The starting design is a 71-residue minibinder with two helices joined by a loop. Its target is a STAS/SEC14 domain-containing protein from Rhodospirillales.

Target sequence: MILISSENDSNLIYLKIIGKLTDTDFKEIIPAFEQKLDSFNELNIFVDLIELEGWEWRAAWDDFAFGIKYWKNLKKISILGDKRWIKLSVTVSHKLIPAEVRFFDSFRKKEALDWLNC

Starting binder: QEEKEEKREELLRKLEKALEIQEEIKEEAKEIVEELKEEGDEEDLPGFLAVVFPAVRFLNRLIYELLKELQ

This is the structural model for those sequences.
């Protein structure tokens, strides 16, 4: 399950994933990005993975067009999580995205949000 | 003509970069898998590999699309 929120006058999109990230969840992210790109050239993303338990293999990478079409518009991605496999995954995968990516453990949520405003 | 040559050079640079990134991901992932097995932390492997394998697949698709544009 994914929770998506944003404020009208901000280029920040808040994502929280609970349980497994599914193909349906991933498809819900796309319209949210498109709406923000109507008003902003670059997006910042906060991703809360504290309650992430896993994902379907297709959900992260099924949409090749999404990865190409929008990733140049991503400026900063802040990732909040406590699980080691998530931290290791970010360490390896950040090279795929031109955006700046940082990982923060759960007690550093304020720092994770503050970094997006720099 | 110059525009066509500039586009071809750009595609070759993107292809080269994609290949470099793919190799780096494979090498780093291999090292991490070996560390997790040696430390007995194999419970982290399924989650880690669930991210790495799709990342490599994405790069394979990107490389294939770039090669098609060069033809």
């Amino acid at each position: 399950m994914i929770l998506i929120s944003s404020e009208n006058d901000s280029n920040l999109i808040y994502l929280k994933i609970i349980g497994k990230l599914t193909d349906t969840d991933f498809k819900e992210i796309i319209p949210a990005f498109e709406q923000k790109l109507d008003s902003f050239n670059e997006l910042n993303i906060f991703v809360d993975l504290i309650e992430l338990e896993g994902w379907e293999w297709r959900a992260a990478w099924d949409d090749f067009a999404f990865g190409i079409k929008y990733w140049k518009n991503l400026k900063k991605i802040s990732i909040l999580g406590d699980k080691r496999w998530i931290k290791l995954s970010v360490t390896v995968s950040h090279k795929l995205i031109p955006a700046e990516v940082r990982f923060f453990d759960s007690f550093r949520k304020k720092e994770a949000l503050d970094w997006l405003n720099c | 003509q110059e525009e066509k040559e500039e586009k071809r050079e750009e595609l070759l640079r993107k292809l080269e970069k994609a290949l470099e990134i793919q190799e780096e991901i494979k090498e780093e992932a291999k090292e991490i898998v070996e560390e997790l097995k040696e430390e007995g932390d194999e419970e982290d492997l399924p989650g880690f590999l669930a991210v790495v394998f799709p990342a490599v697949r994405f790069l394979n698709r990107l490389i294939y699309e770039l090669l098609k544009e060069l033809q």

The binder's first helix lays Ile21, Glu24, Ile25, Ile32 and Leu36 along the target's Leu88, Val92, Lys95 and Leu96. Binder Glu28 forms a salt bridge with target Lys95, while Glu39 and Asp41 pair with target Arg84. The second helix sets Phe48 against target Leu88, Ser89 and Val92, then runs past the target's Trp55, Trp57 and Trp61.

All structures and outcomes here are computed, with effects on binding inferred from predicted complexes rather than measured.

## Round 1: positions 32 and 61

The swaps p.Ile32Trp and p.Arg61Tyr together underperform the start in silico. Binder Ile32 ordinarily rests on target Leu88, whereas Arg61 has no consistent partner. The variant cannot be placed reliably on the target. Tryptophan may be too bulky beside Leu88, though the swaps cannot be judged separately.

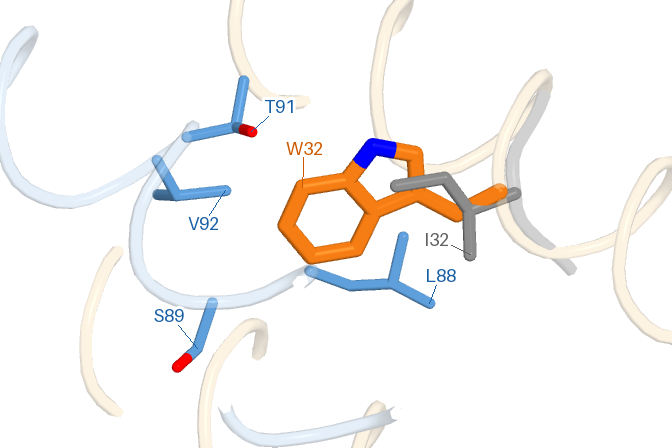
The p.Ile32Trp swap near target Leu88 and Val92, with the old side chain gray, the new one orange and target residues blue. In every panel, a dashed line is a polar contact in that particular model; a bond that most other predictions lack is treated as absent in the text.

## Round 2: positions 25 and 61

Pairing p.Ile25Glu with p.Arg61Ile also underperforms, leaving the binder's position uncertain. Both swaps alter charge, but only Ile25 has established partners, the target's Val92 and Leu96. A carboxylate is costly to bury against such oily side chains, which makes it the likelier culprit.

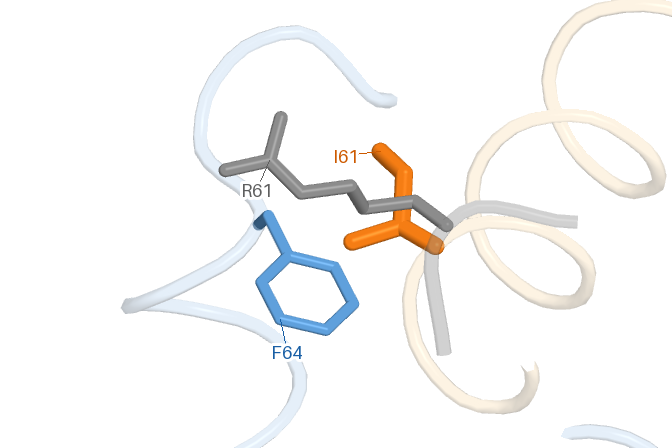
The p.Arg61Ile swap near target Phe64, overlaid on the earlier pose.

## Round 3: positions 47, 54 and 55

A variant carrying p.Gly47Asp, p.Pro54Asp and p.Ala55His underperforms in silico. In the start, Pro54 lies against target Trp57 and Trp61, Gly47 grazes target Trp85 and Ser89, and Ala55 brushes target Trp61 and Leu96. No dependable complex emerges, perhaps because these largely aromatic surroundings offer little to the new charges.

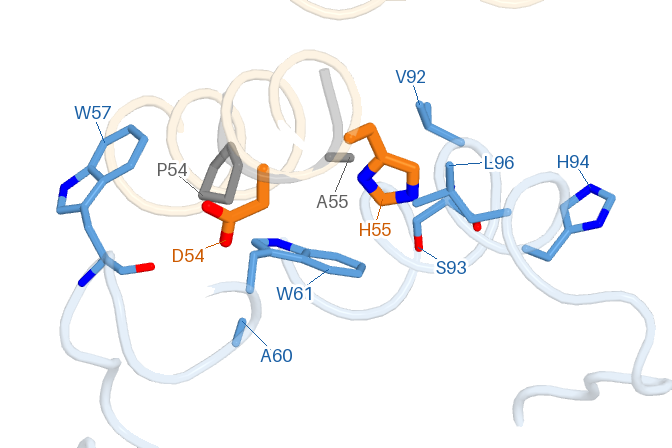
The p.Pro54Asp and p.Ala55His swaps near target Trp57, Trp61 and Leu96, overlaid on the earlier pose.

## Round 4: positions 44, 54 and 65

With p.Asp44Asn, p.Pro54Ser and p.Glu65Tyr, the binder outperforms the start by a wide margin in silico. Where Asp44 leaned on target Arg84, Asn44 lies against target Trp85 and hydrogen-bonds to its backbone. Ser54 keeps proline's contact with target Trp57, and adds hydrogen bonds to that residue's backbone and to target Trp55. Tyr65 reaches target Phe64, where glutamate had no regular partner. Nearby, binder Ala50 gains contact with target Trp55, and binder Arg57 with target Trp57.

Neutral polar groups plausibly suit this patch because they can hydrogen-bond without burying a charge. The credit is shared, and all three swaps enter the working design.

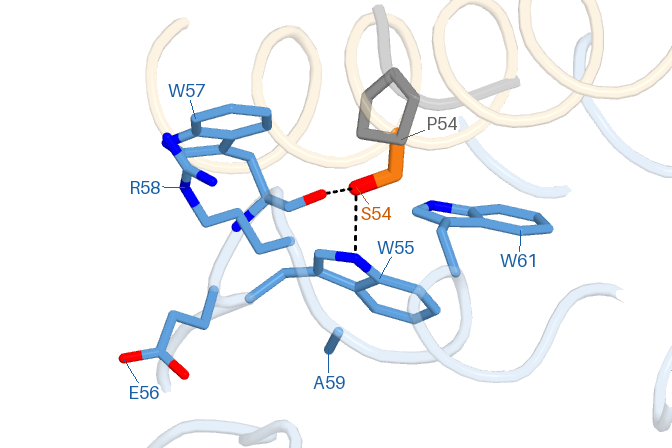
The p.Pro54Ser swap beside target Trp55, Trp57 and Trp61.

## Round 5: positions 48 and 50

Combining p.Phe48Val and p.Ala50Ser greatly underperforms the working design. Binder Phe48 spans target Leu88, Ser89 and Val92, and Ala50 nestles against target Trp55 and Trp57. Valine covers less surface and serine is more polar than alanine, so either could explain why the model finds no convincing fit.

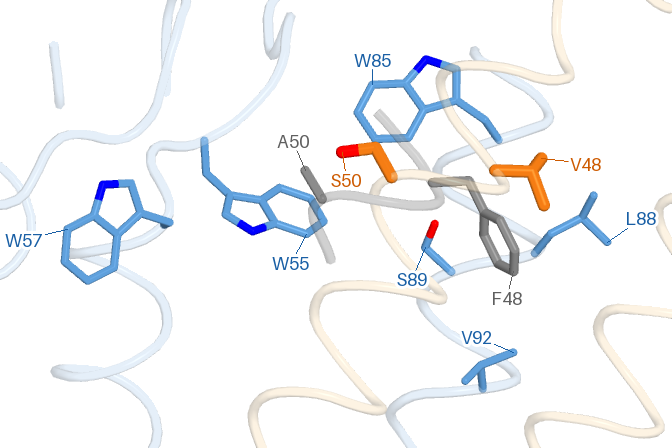
The p.Phe48Val and p.Ala50Ser swaps among target Trp55, Trp57, Leu88 and Val92.

## Round 6: positions 41 and 57

The pair p.Asp41Gln and p.Arg57Ser underperforms badly in silico, with no trustworthy placement. Glutamine cannot reproduce Asp41's salt bridge to target Arg84. Serine removes a positive charge near target Arg58, but is probably too short to keep arginine's contact with target Trp57 and Trp61.

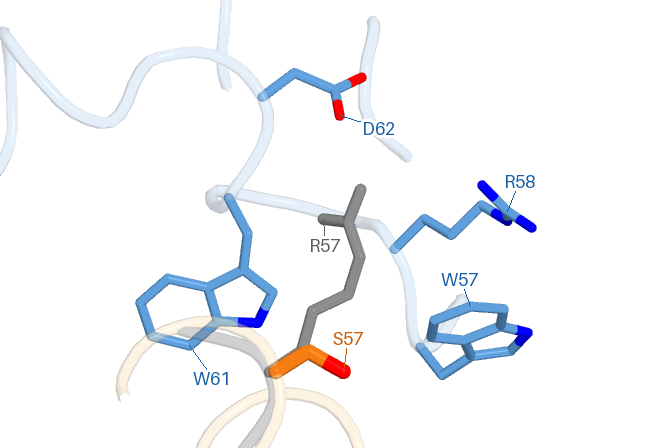
The p.Arg57Ser swap near target Trp57, Arg58 and Trp61, overlaid on the earlier pose.

## Round 7: positions 50, 55 and 61

Together, p.Ala50Ile, p.Ala55Val and p.Arg61Met underperform by a large margin. Binder Ile50 only skims target Trp55, whereas alanine sat against both Trp55 and Trp57. Val55 retains contact with target Leu96. Met61 still meets target Phe64 but lacks arginine's hydrogen bond to the target's Trp61 backbone.

Binder Phe58 gains contact with target Leu96, while Ser54 loses its bond to target Trp55. The added hydrophobic bulk seems to disturb a close fit.

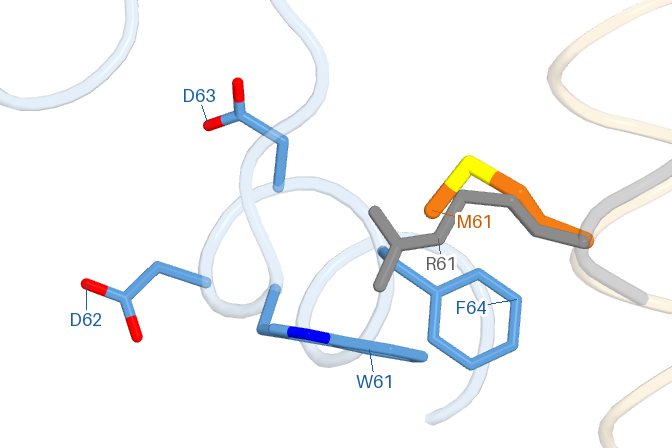
The p.Arg61Met swap beside target Trp61, Asp62 and Phe64.

## Round 8: positions 24 and 41

Introducing p.Glu24Leu and p.Asp41Asn yields a design that strongly underperforms and has no well-defined position on the target. Binder Glu24 normally lies against target Lys95, and Asp41 pairs with target Arg84. Asparagine keeps aspartate's shape, so the loss of negative charge beside these basic residues is a reasonable suspect.

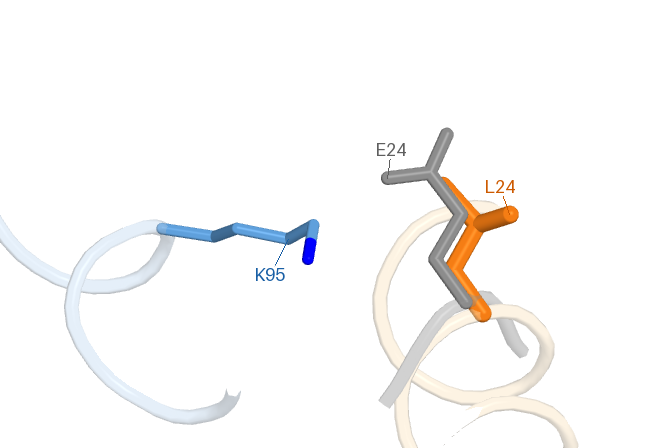
The p.Glu24Leu swap next to target Lys95, overlaid on the earlier pose.

## Round 9: positions 47 and 55

With p.Gly47Pro and p.Ala55Asn, the binder outperforms the working design in silico. Pro47 settles against target Trp85, which glycine only grazed. Asn55 preserves alanine's contact with target Leu96 and also hydrogen-bonds to target Ser93. Elsewhere, binder Glu28 meets target Val92 and binder Arg61 forms a salt bridge with target Asp62, although Ser54 gives up its bond to the target's Trp57 backbone.

Proline offers a compact nonpolar face to the tryptophan and can sit comfortably near the start of a helix, while asparagine supplies a partner for the serine hydroxyl. Either or both may account for the gain, and both are carried forward.

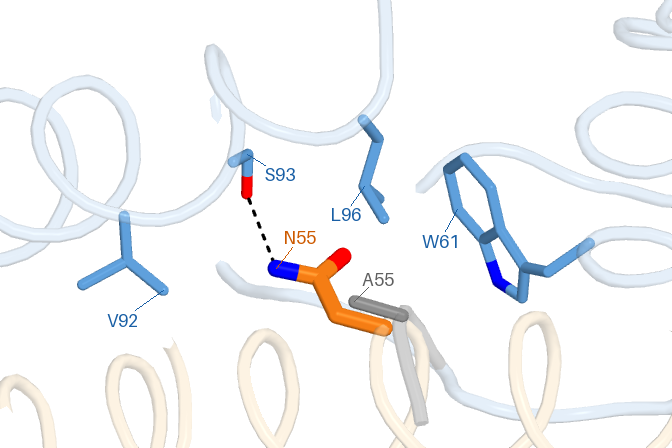
The p.Ala55Asn swap beside target Val92, Ser93 and Leu96.

## Round 10: positions 48, 54 and 58

The set p.Phe48His, p.Ser54Val and p.Phe58Met underperforms heavily in silico, and its docking is unresolved. Histidine brings polarity to the patch around target Leu88 and Val92. Valine lacks the hydroxyl available for bonding to target Trp55, and methionine replaces a ring resting on target Ala65 and Ile68. Any of these could contribute.

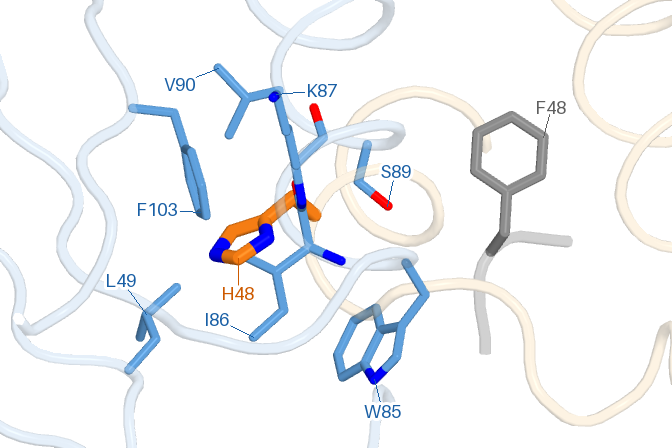
The p.Phe48His swap near target Trp85 and Ser89, overlaid on the earlier pose.

## Round 11: positions 21, 28 and 47

Making p.Ile21Tyr, p.Glu28Tyr and p.Pro47Leu causes the binder to underperform sharply. In the working design, Ile21 touches target Lys95, Glu28 pairs with that lysine while meeting target Val92, and Pro47 rests on target Trp85. The swaps remove a charge and add bulk, which may be why no credible arrangement is found.

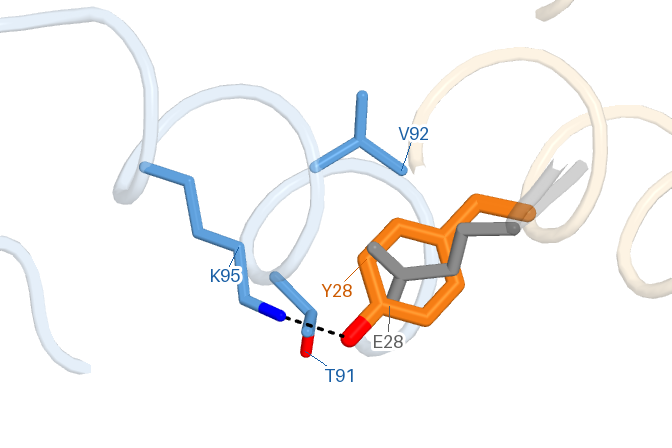
The p.Glu28Tyr swap near target Thr91, Val92 and Lys95.

## Round 12: positions 39, 44 and 48

The combination of p.Glu39Phe, p.Asn44Thr and p.Phe48Asn greatly underperforms in silico. Phenylalanine cannot form Glu39's salt bridge with target Arg84, threonine may not reach the target's Trp85 backbone, and asparagine is a small, polar substitute for the ring on target Leu88 and Val92. With the binder's placement in doubt, these explanations remain inferences.

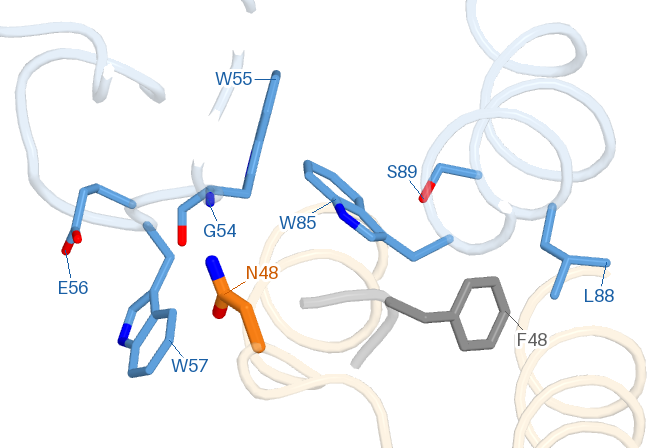
The p.Phe48Asn swap near target Trp85, Leu88 and Ser89, overlaid on the earlier pose.

## Round 13: positions 28, 36 and 41

A binder bearing p.Glu28Pro, p.Leu36Tyr and p.Asp41Ala underperforms severely and adopts no clear orientation. It gives up acidic partners for target Lys95 and Arg84, and enlarges the side chain lying against target Arg84 and Leu88. Proline this deep in the first helix could also kink it.

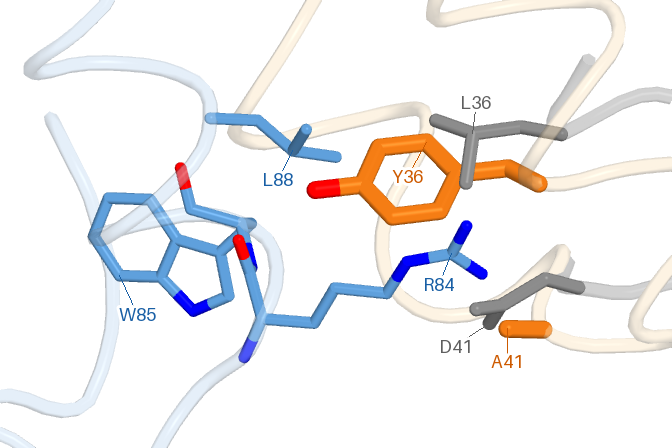
The p.Leu36Tyr and p.Asp41Ala swaps around target Arg84, Trp85 and Leu88, overlaid on the earlier pose.

## Round 14: positions 39, 48 and 51

The swaps p.Glu39Asp, p.Phe48Met and p.Val51Ile underperform by a wide margin, and the modelled complex is unreliable. Each is chemically conservative, so shape may matter here. Aspartate has less reach toward target Arg84, methionine lacks the flat ring that covers target Leu88 and Val92, and isoleucine could crowd valine's place among target Trp55, Trp85 and Ser89.

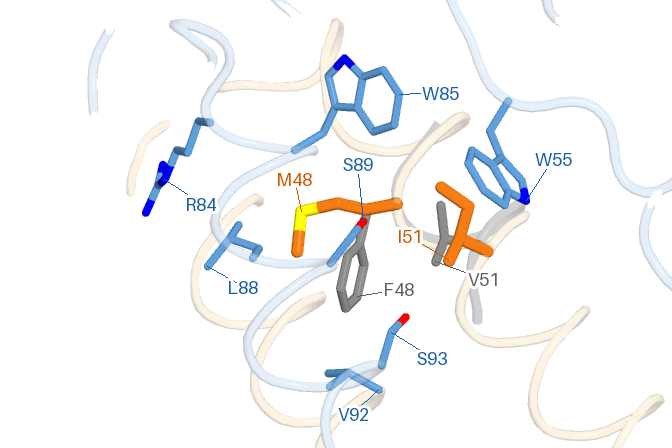
The p.Val51Ile and p.Phe48Met swaps among target Trp55, Trp85, Leu88 and Val92, overlaid on the earlier pose.

## Round 15: positions 36 and 55

Taken together, p.Leu36Phe and p.Asn55Gln strongly underperform in silico. Phe36 keeps leucine's contacts with target Arg84 and Leu88, and Gln55 keeps both the hydrogen bond to target Ser93 and the contact with Leu96. Farther away, binder Asn44 loses its bond to the target's Trp85 backbone. The larger side chains may nudge the binder aside, but the contacts do not fully explain so large a drop.

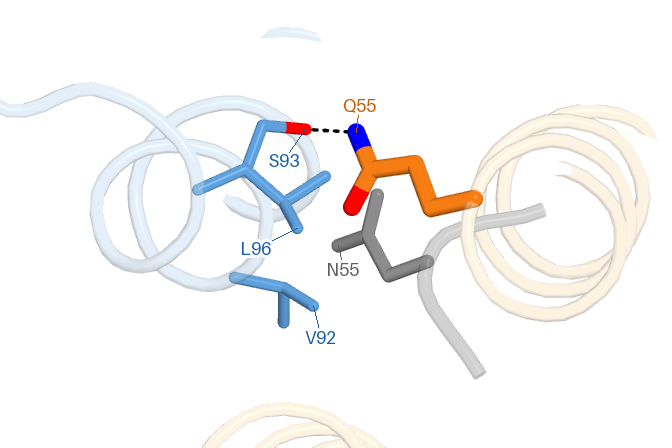
The p.Asn55Gln swap beside target Val92, Ser93 and Leu96.

## Round 16: positions 50 and 59

Changing the binder by p.Ala50Val and p.Leu59Lys makes it underperform dramatically, with no settled fit. Valine adds a branch where alanine tucks against target Trp55 and Trp57. Lysine puts a charge where leucine meets target Leu96. Crowding and lost hydrophobic contact are both plausible causes.

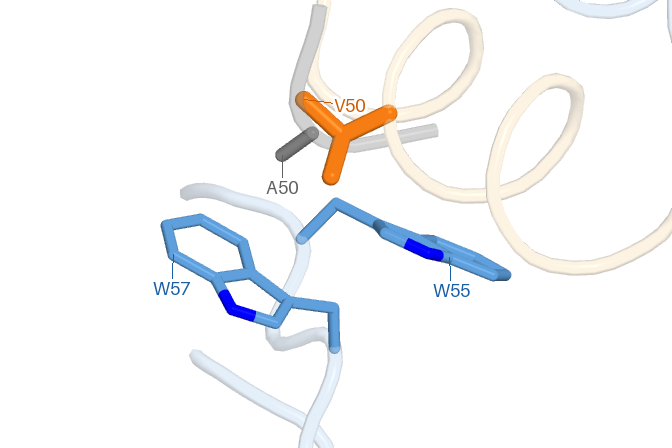
The p.Ala50Val swap against target Trp55 and Trp57, overlaid on the earlier pose.

## Round 17: positions 17, 55 and 57

The trio p.Lys17Ala, p.Asn55Met and p.Arg57Ser underperforms by a large margin in silico, and the model cannot place it with assurance. Binder Lys17 has no lasting target contact, so suspicion falls on the others. Methionine lacks the amide that bonds to target Ser93, and serine cannot maintain the salt bridge that binder Arg57 now makes with target Asp62.

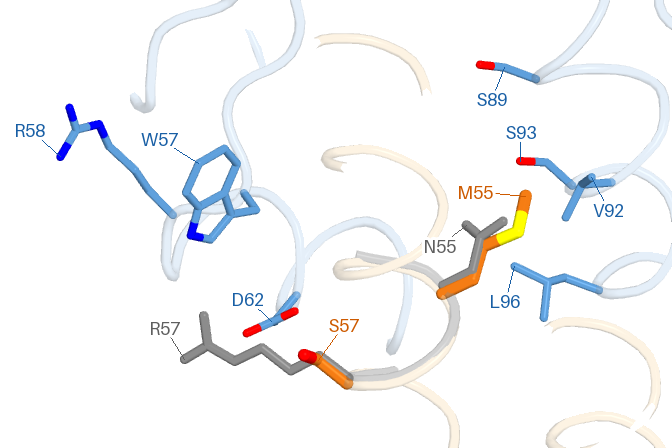
The p.Asn55Met and p.Arg57Ser swaps near target Asp62, Ser93 and Leu96, overlaid on the earlier pose.

## What this target wants

The best design comes from round 9 and carries p.Asp44Asn, p.Gly47Pro, p.Pro54Ser, p.Ala55Asn and p.Glu65Tyr. It far outperforms the start in silico, and its interface is predicted with confidence, although Tyr65 no longer makes a steady target contact.

Final binder: QEEKEEKREELLRKLEKALEIQEEIKEEAKEIVEELKEEGDEENLPPFLAVVFSNVRFLNRLIYYLLKELQ

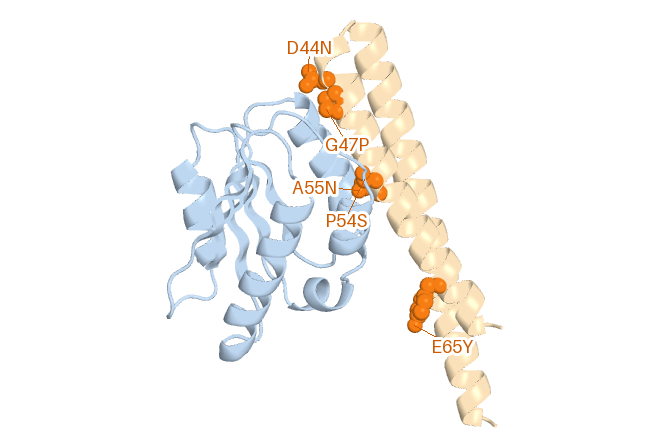
The final complex, with the target pale blue, the binder pale orange and side chains that differ from the start shown as orange spheres.

Because swaps always came in groups, preferences at single positions are inferred. The predictions favor a hydrophobic core, with binder Ile25, Ile32, Leu36, Phe48 and Leu59 covering target Leu88, Val92 and Leu96, and binder Phe58 on target Ala65 and Ile68. Around the target's Trp55, Trp57 and Trp85, they favor compact side chains such as Pro47, Ala50 and Val51, with Phe53 resting on Trp57.

Short, neutral polar residues supply the modelled hydrogen bonds: binder Asn44 to the target's Trp85 backbone, Ser54 to target Trp55, and Asn55 to target Ser93. Complementary charges complete the interface. Binder Glu28 pairs with target Lys95; Glu35, Glu39 and Asp41 with target Arg84; and Arg57 and Arg61 with target Asp62.

The predictions argue against removing those charges, putting new ones on hydrophobic surfaces, replacing the binder's Phe48, or enlarging its Leu36, Ala50 or Asn55. They favor side chains that match the available space closely and give nearby polar groups a partner.